# Tuning a nanobody against a bacterial DUF433 domain-containing protein

Target sequence: MKTSVKSVRINDATARDIEQLRRGRRATFSSLASELIAEAAKMRRCPGVVFADGPSGRRARIEGTGIEVWEVIASYLALGKDEKRLKKAYAWLSDRQLLAALGYYRAYPKEMEDLVDANRDMDENIVRERLPFVRRSPR

Starting nanobody: QVQLVESGGGLVQAGGSLRLSCAASGFTNRILLMAWYRQAPGKEREWVAAILAASGNTKYADSVKGRFTISRDNAKNTVYLQMNSLKPEDTAVYYCYVMLSGEYWGQGTQVTVSA

Predicted starting complex, target first:
Amino acid sequence: MKTSVKSVRINDATARDIEQLRRGRRATFSSLASELIAEAAKMRRCPGVVFADGPSGRRARIEGTGIEVWEVIASYLALGKDEKRLKKAYAWLSDRQLLAALGYYRAYPKEMEDLVDANRDMDENIVRERLPFVRRSPR
Amino acid sequence: QVQLVESGGGLVQAGGSLRLSCAASGFTNRILLMAWYRQAPGKEREWVAAILAASGNTKYADSVKGRFTISRDNAKNTVYLQMNSLKPEDTAVYYCYVMLSGEYWGQGTQVTVSA
């Protein structure tokens, strides 16, 4: 991804808030500020989606549910992009929650498709456990 | 060919417990969603609980929250429904549901809770 430098003026109170968030993380001021700006823009563009840390990293989630957007999109793709079948399978989600997930997919298709692709099949760790003489130790 | 093998249904007294199992086999893709539904006589089938297989996120119908627990054993591709503090209104046929490259349903297992 290409990057460029843009300058913004941030009041002292906001800068202090960002510094407080840095203390809980191994992040530079610049990297955290960039993350906050990107997430805020995505949330403004896609109502009903929030960001949260999880075991596999920081990802978009349907607000109020804890469900990651890509999981719903994986189901949507598996159902042949049939919204009626998706709604039936996720009956506990409201229409608004489902539309939030689908709206995020329309805005950020590559982000979602990359996550879906990465999680489609059995991973290499399962293969290594079943074939112990073929040892791999990815980090 | 995807196969779903259900077990664990039966007759139990109110206040008792049952554990339903559903083992899924015959596929190479990761399961996306596993769920339990139930259908009481004369009523429409209703969703009970779901687990998102990748994240482990669980969801429950309000009528069973705090009493039922859905869980999975990914190594066995098996979903469980632990049903505690059973009530007569939990009497129904319970159906296993699995989503992967399509939707698959079990044949159902009867749960009967006597007063």

The target site is mostly helical, including Trp70, Glu71, Ala74, Ser75 and Leu79, with loops contributing Gly64 to Glu68, Tyr90 and Trp92. Residues are numbered sequentially along each chain, not by an antibody scheme. All structures and binding effects here come from computation rather than measurement.

## Alanine 54 to glycine, asparagine 57 to valine, methionine 99 to leucine

Q: Do these mutations make the nanobody stickier?

A: Yes, it is predicted to be stickier. Ala54 rests against target Trp70, whereas Gly54 hydrogen-bonds through its backbone to target Glu71. Val57 replaces a hydrogen bond to target Gly66 with packing, and Leu99 keeps methionine's contacts with target Ser75 and Leu79. The nanobody also shifts, and no single mutation can take the credit. This variant becomes the parent sequence, on which further mutations are made.

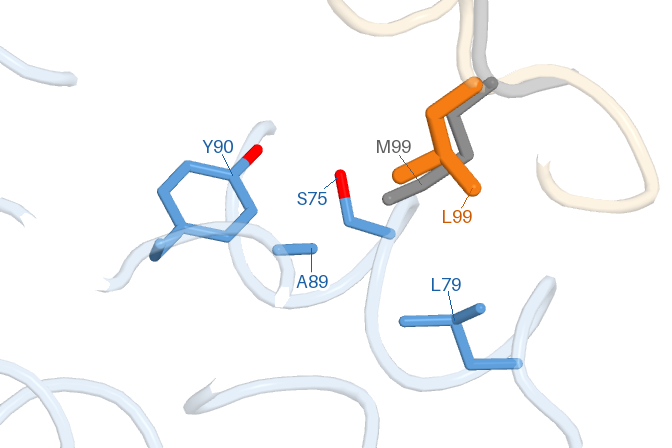
Methionine 99 (gray) to leucine (orange), with target Ser75, Leu79, Ala89 and Tyr90 in blue. Dashes in these pictures mark polar contacts in a single prediction; a bond that most other predictions lack is treated as absent in the text.

## Leucine 52 to arginine

Q: Would this be a gain or a loss for binding?

A: A large predicted loss. Leu52, in CDR2, nestles against target Ile67, Glu71 and Tyr90. With arginine, no reliable bound arrangement emerges. A long, charged side chain probably fits this largely nonpolar spot poorly, despite the nearby glutamate.

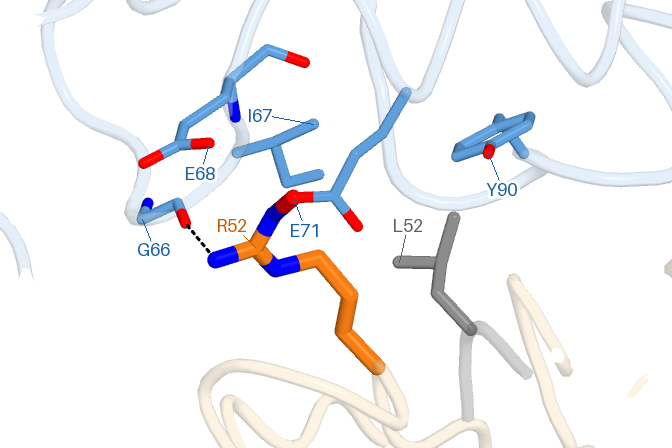
Leucine 52 to arginine, with target Ile67, Glu71 and Tyr90.

## Arginine 30 to glutamine

Q: Can I order this variant without worrying about losing binding?

A: Yes, binding is expected to improve. In the parent sequence, Arg30 of CDR1 lies against target Asp123, and neutral glutamine does the same. Nanobody Lys59 loses packing with target Thr65 and Ile67, so the contacts do not explain the gain. Gln30 is carried forward.

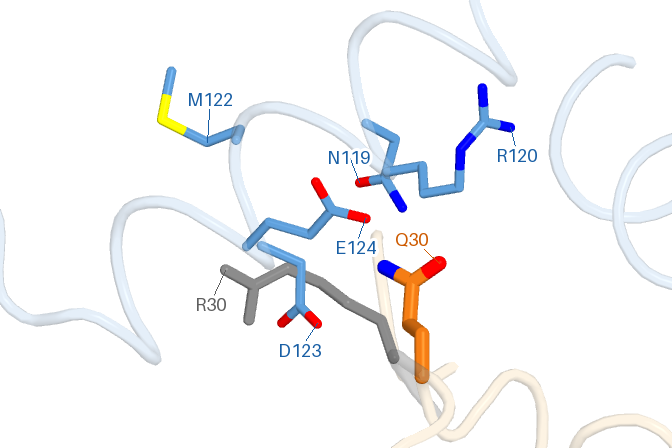
Arginine 30 to glutamine, with target Asn119, Arg120 and Asp123.

## Leucine 32 to phenylalanine, alanine 50 to asparagine, glycine 102 to arginine

Q: How do these mutations change affinity?

A: They are predicted to lower it sharply. In the parent sequence, Leu32 meets target Ala74, Ala50 meets target Trp92, and Gly102 grazes target Arg85. The variant cannot be placed with confidence. Each replacement is larger, so crowding is plausible, but the culprit is unknown.

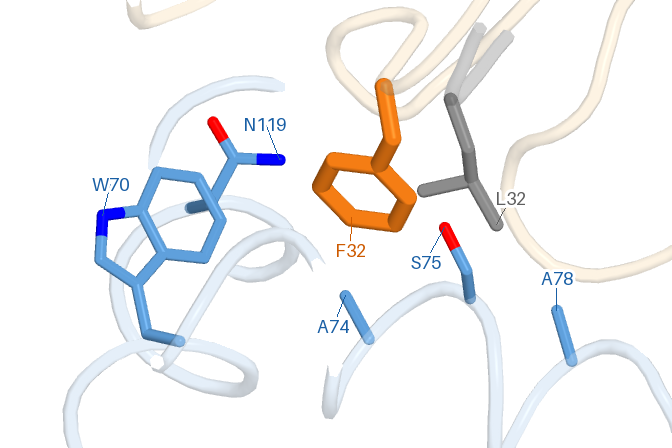
Leucine 32 to phenylalanine, with target Trp70, Ala74 and Ala78.

## Valine 57 to proline

Q: Is this an upgrade over the parent sequence?

A: No, it is modelled as a major downgrade. Val57 in CDR2 sits against target Gly66, while proline only brushes Gly66 and Ile67. The nanobody shifts and makes new contacts, but its Lys59 loses a hydrogen bond to the target Thr65 backbone. Proline's rigid ring may distort CDR2.

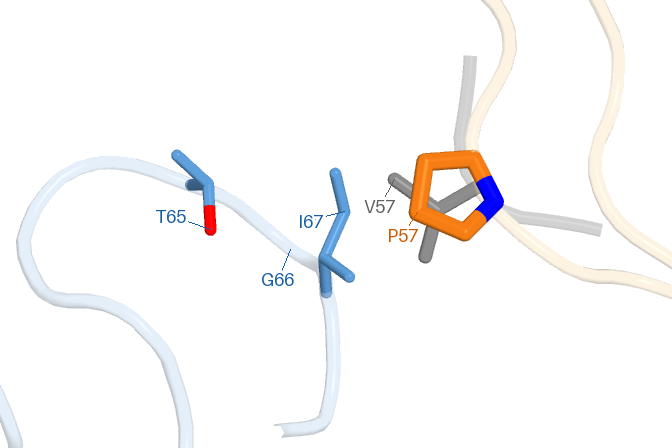
Valine 57 to proline, with target Thr65, Gly66 and Ile67.

## Leucine 33 to methionine, serine 55 to asparagine, glutamate 103 to aspartate

Q: Do these mutations make the nanobody stickier?

A: No, it is computed to be less sticky. Leu33 touches target Tyr90 and Trp92, whereas Met33 touches Ala89 and Tyr90. Asn55 keeps serine's hydrogen bonds to target Glu71, and Asp103 gains a salt bridge with target Arg85. Losing the tryptophan contact may outweigh that gain, though the effects cannot be separated.

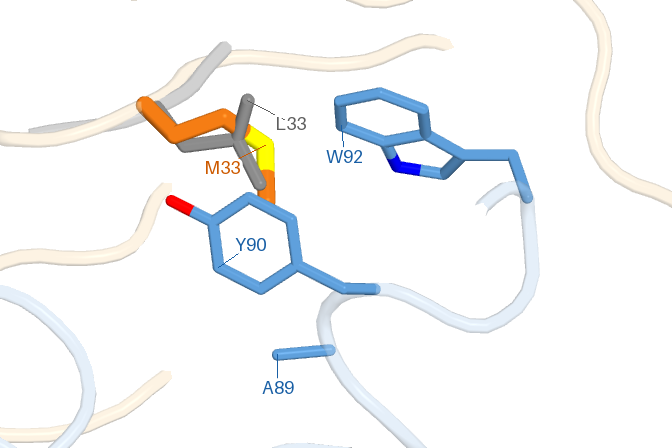
Leucine 33 to methionine, with target Ala89, Tyr90 and Trp92.

## Serine 55 to histidine

Q: Would histidine here be a gain or a loss?

A: A predicted loss. Ser55 in CDR2 hydrogen-bonds to target Glu71 through both backbone and side chain. Histidine gives up these bonds for one to target Glu68. Its ring is probably too large for serine's close approach to Glu71.

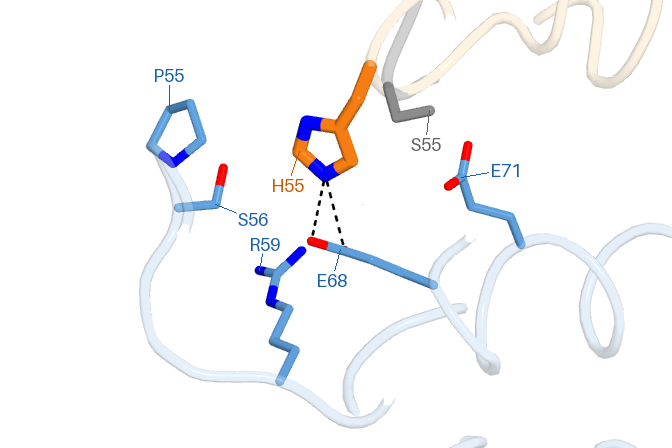
Serine 55 to histidine, with target Glu68 and Glu71.

## Tyrosine 97 to proline

Q: Can I order this variant without losing binding?

A: Yes, predicted binding holds about steady. Tyr97 in CDR3 leans on target Ala89, while proline makes no lasting contact. Nanobody Leu33 and Leu99 pick up Ala89, perhaps compensating, although Leu99 leaves target Ser75 and Leu79. The parent sequence keeps tyrosine.

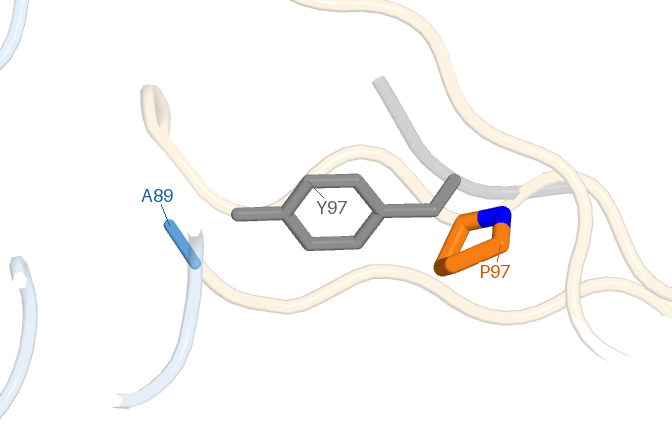
Tyrosine 97 to proline, with target Ala89.

## Leucine 33 to isoleucine

Q: How does this mutation change affinity?

A: It is expected to lower it. Leu33 in CDR1 spans target Tyr90 and Trp92, but isoleucine reaches only Tyr90. Nanobody Val57 also loses target Gly66. Isoleucine is similarly hydrophobic but branches nearer the backbone, which suggests that shape matters here.

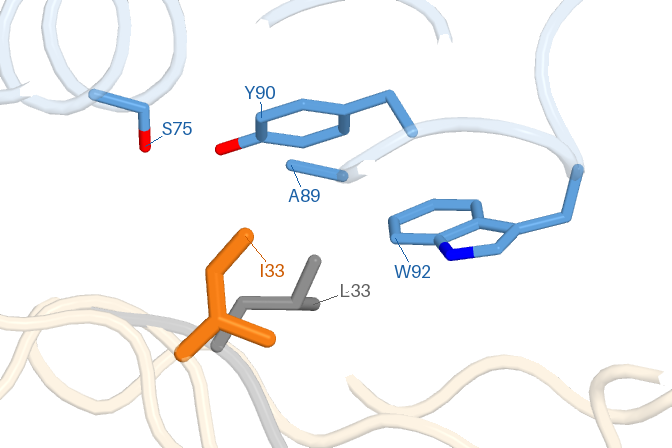
Leucine 33 to isoleucine, with target Tyr90 and Trp92.

## Leucine 52 to tyrosine

Q: Is tyrosine an upgrade for binding?

A: No, it is a predicted downgrade. Tyr52 retains target Ile67 and Tyr90 and adds hydrogen bonds to target Trp92 and the Ala89 backbone, but loses Glu71. The nanobody moves, and its Leu33 and Ala50 both come off Trp92. Making room for the ring seems to cost more than the new bonds return.

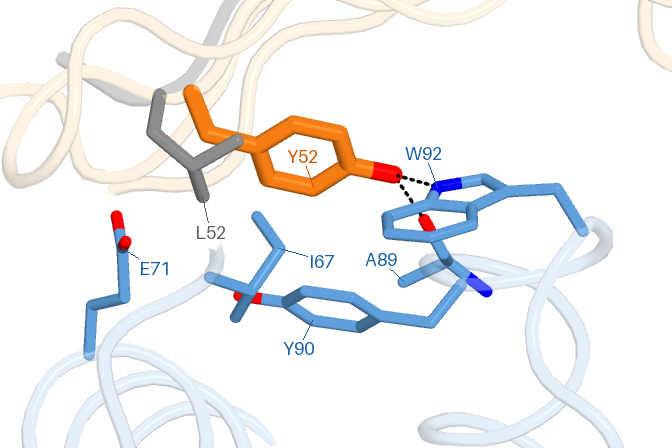
Leucine 52 to tyrosine, with target Ile67, Glu71, Ala89, Tyr90 and Trp92.

## Serine 55 to phenylalanine

Q: Does phenylalanine make the nanobody stickier?

A: No, it is predicted to be far less sticky. The ring lies against target Pro55 and Glu68, and serine's hydrogen bonds to target Glu71 disappear. Nanobody Leu33 and Leu52 also lose target Trp92 and Tyr90, respectively. Bulk here appears to disturb both polar and hydrophobic contacts.

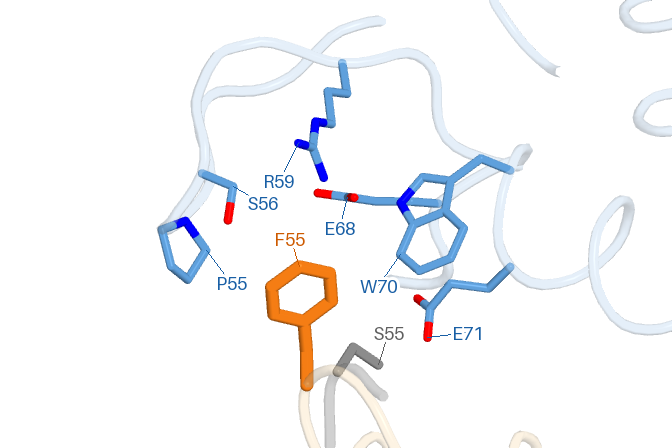
Serine 55 to phenylalanine, with target Pro55, Glu68 and Glu71.

## Serine 55 to threonine

Q: Would threonine here be a gain or a loss?

A: A predicted gain. Thr55 preserves serine's hydrogen bonds to target Glu71 and adds packing against target Glu68, Trp70 and Glu71. The backbone of nanobody Ala53 now bonds to Glu71 too. Threonine likely benefits from keeping the hydroxyl while its extra methyl fills a little space. Thr55 joins the parent sequence.

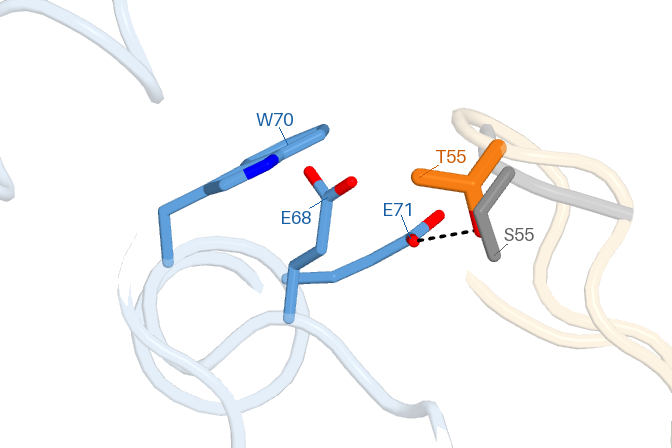
Serine 55 to threonine, with target Glu68, Trp70 and Glu71.

## Leucine 33 to asparagine

Q: Can I order this variant without worrying about binding?

A: No, predicted binding drops steeply. Leucine covers the rings of target Tyr90 and Trp92, while asparagine yields no dependable model of the complex. A polar amide is presumably a poor partner for this aromatic patch.

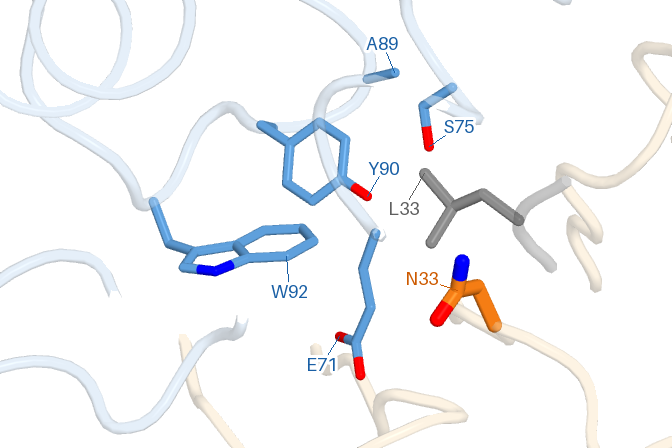
Leucine 33 to asparagine, with target Tyr90 and Trp92.

## Leucine 99 to phenylalanine

Q: How does this mutation change affinity?

A: It greatly lowers the predicted affinity. Leu99 in CDR3 fits against Ser75 and Leu79 on a target helix, and with phenylalanine the nanobody's placement becomes uncertain. Since methionine and leucine both fit, the broad, rigid ring may be the problem.

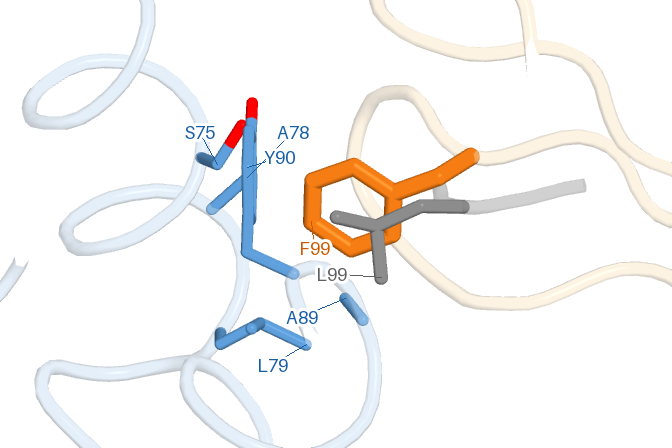
Leucine 99 to phenylalanine, with target Ser75, Ala78 and Leu79.

## Alanine 50 to valine, glycine 54 to serine, leucine 100 to phenylalanine

Q: Is this combination an upgrade over the parent sequence?

A: No, it is computed to be a large downgrade. Val50 still meets target Trp92, and Phe100, like leucine, only skims target Ala78. Ser54 trades glycine's backbone bond to target Glu71 for contact with target Trp70. The nanobody shifts, its Leu52 and Ala53 lose Glu71, and its Leu33 loses Trp92. A looser hold on Glu71 may be responsible, but no mutation is tested alone.

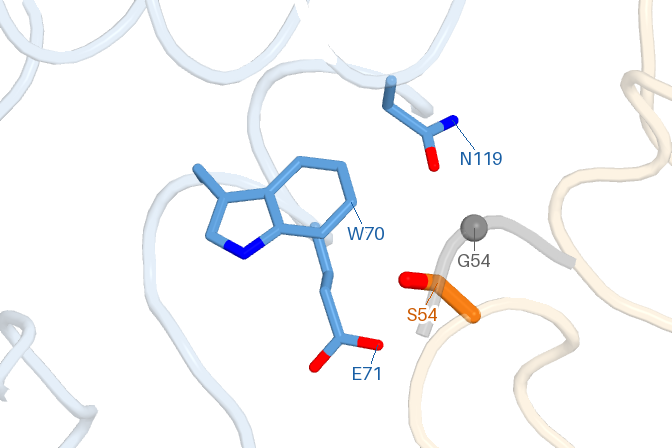
Glycine 54 to serine, with target Trp70, Glu71 and Asn119.

## What this target wants

The best design overall: QVQLVESGGGLVQAGGSLRLSCAASGFTNQILLMAWYRQAPGKEREWVAAILAGTGVTKYADSVKGRFTISRDNAKNTVYLQMNSLKPEDTAVYYCYVLLSGEYWGQGTQVTVSA

It carries Gln30, Gly54, Thr55, Val57 and Leu99. Its interface is confidently modelled, and it is predicted to bind far better than the starting nanobody.

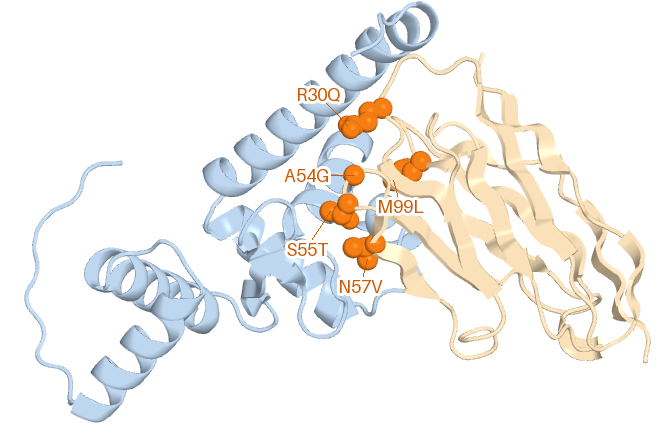
The final complex, with the target pale blue, the nanobody pale orange and the changed side chains as orange spheres.

The predictions favor a compact CDR2 tip that hydrogen-bonds to target Glu71 through the backbones of Ala53, Gly54 and Thr55, with a small hydroxyl side chain at 55. They favor leucine at nanobody positions 33 and 52 against target Ile67, Tyr90 and Trp92, supported by nanobody Trp47, Ala50 and Lys59. Nanobody Leu32 and Leu99 supply aliphatic contacts along the target helix, and glutamine is preferred to arginine at 30.

They disfavor aromatic rings at nanobody positions 52, 55 and 99, arginine at 52, proline at 57, and asparagine or isoleucine at 33. New contacts elsewhere do not appear to repay a weakened hold on target Glu71 or Trp92.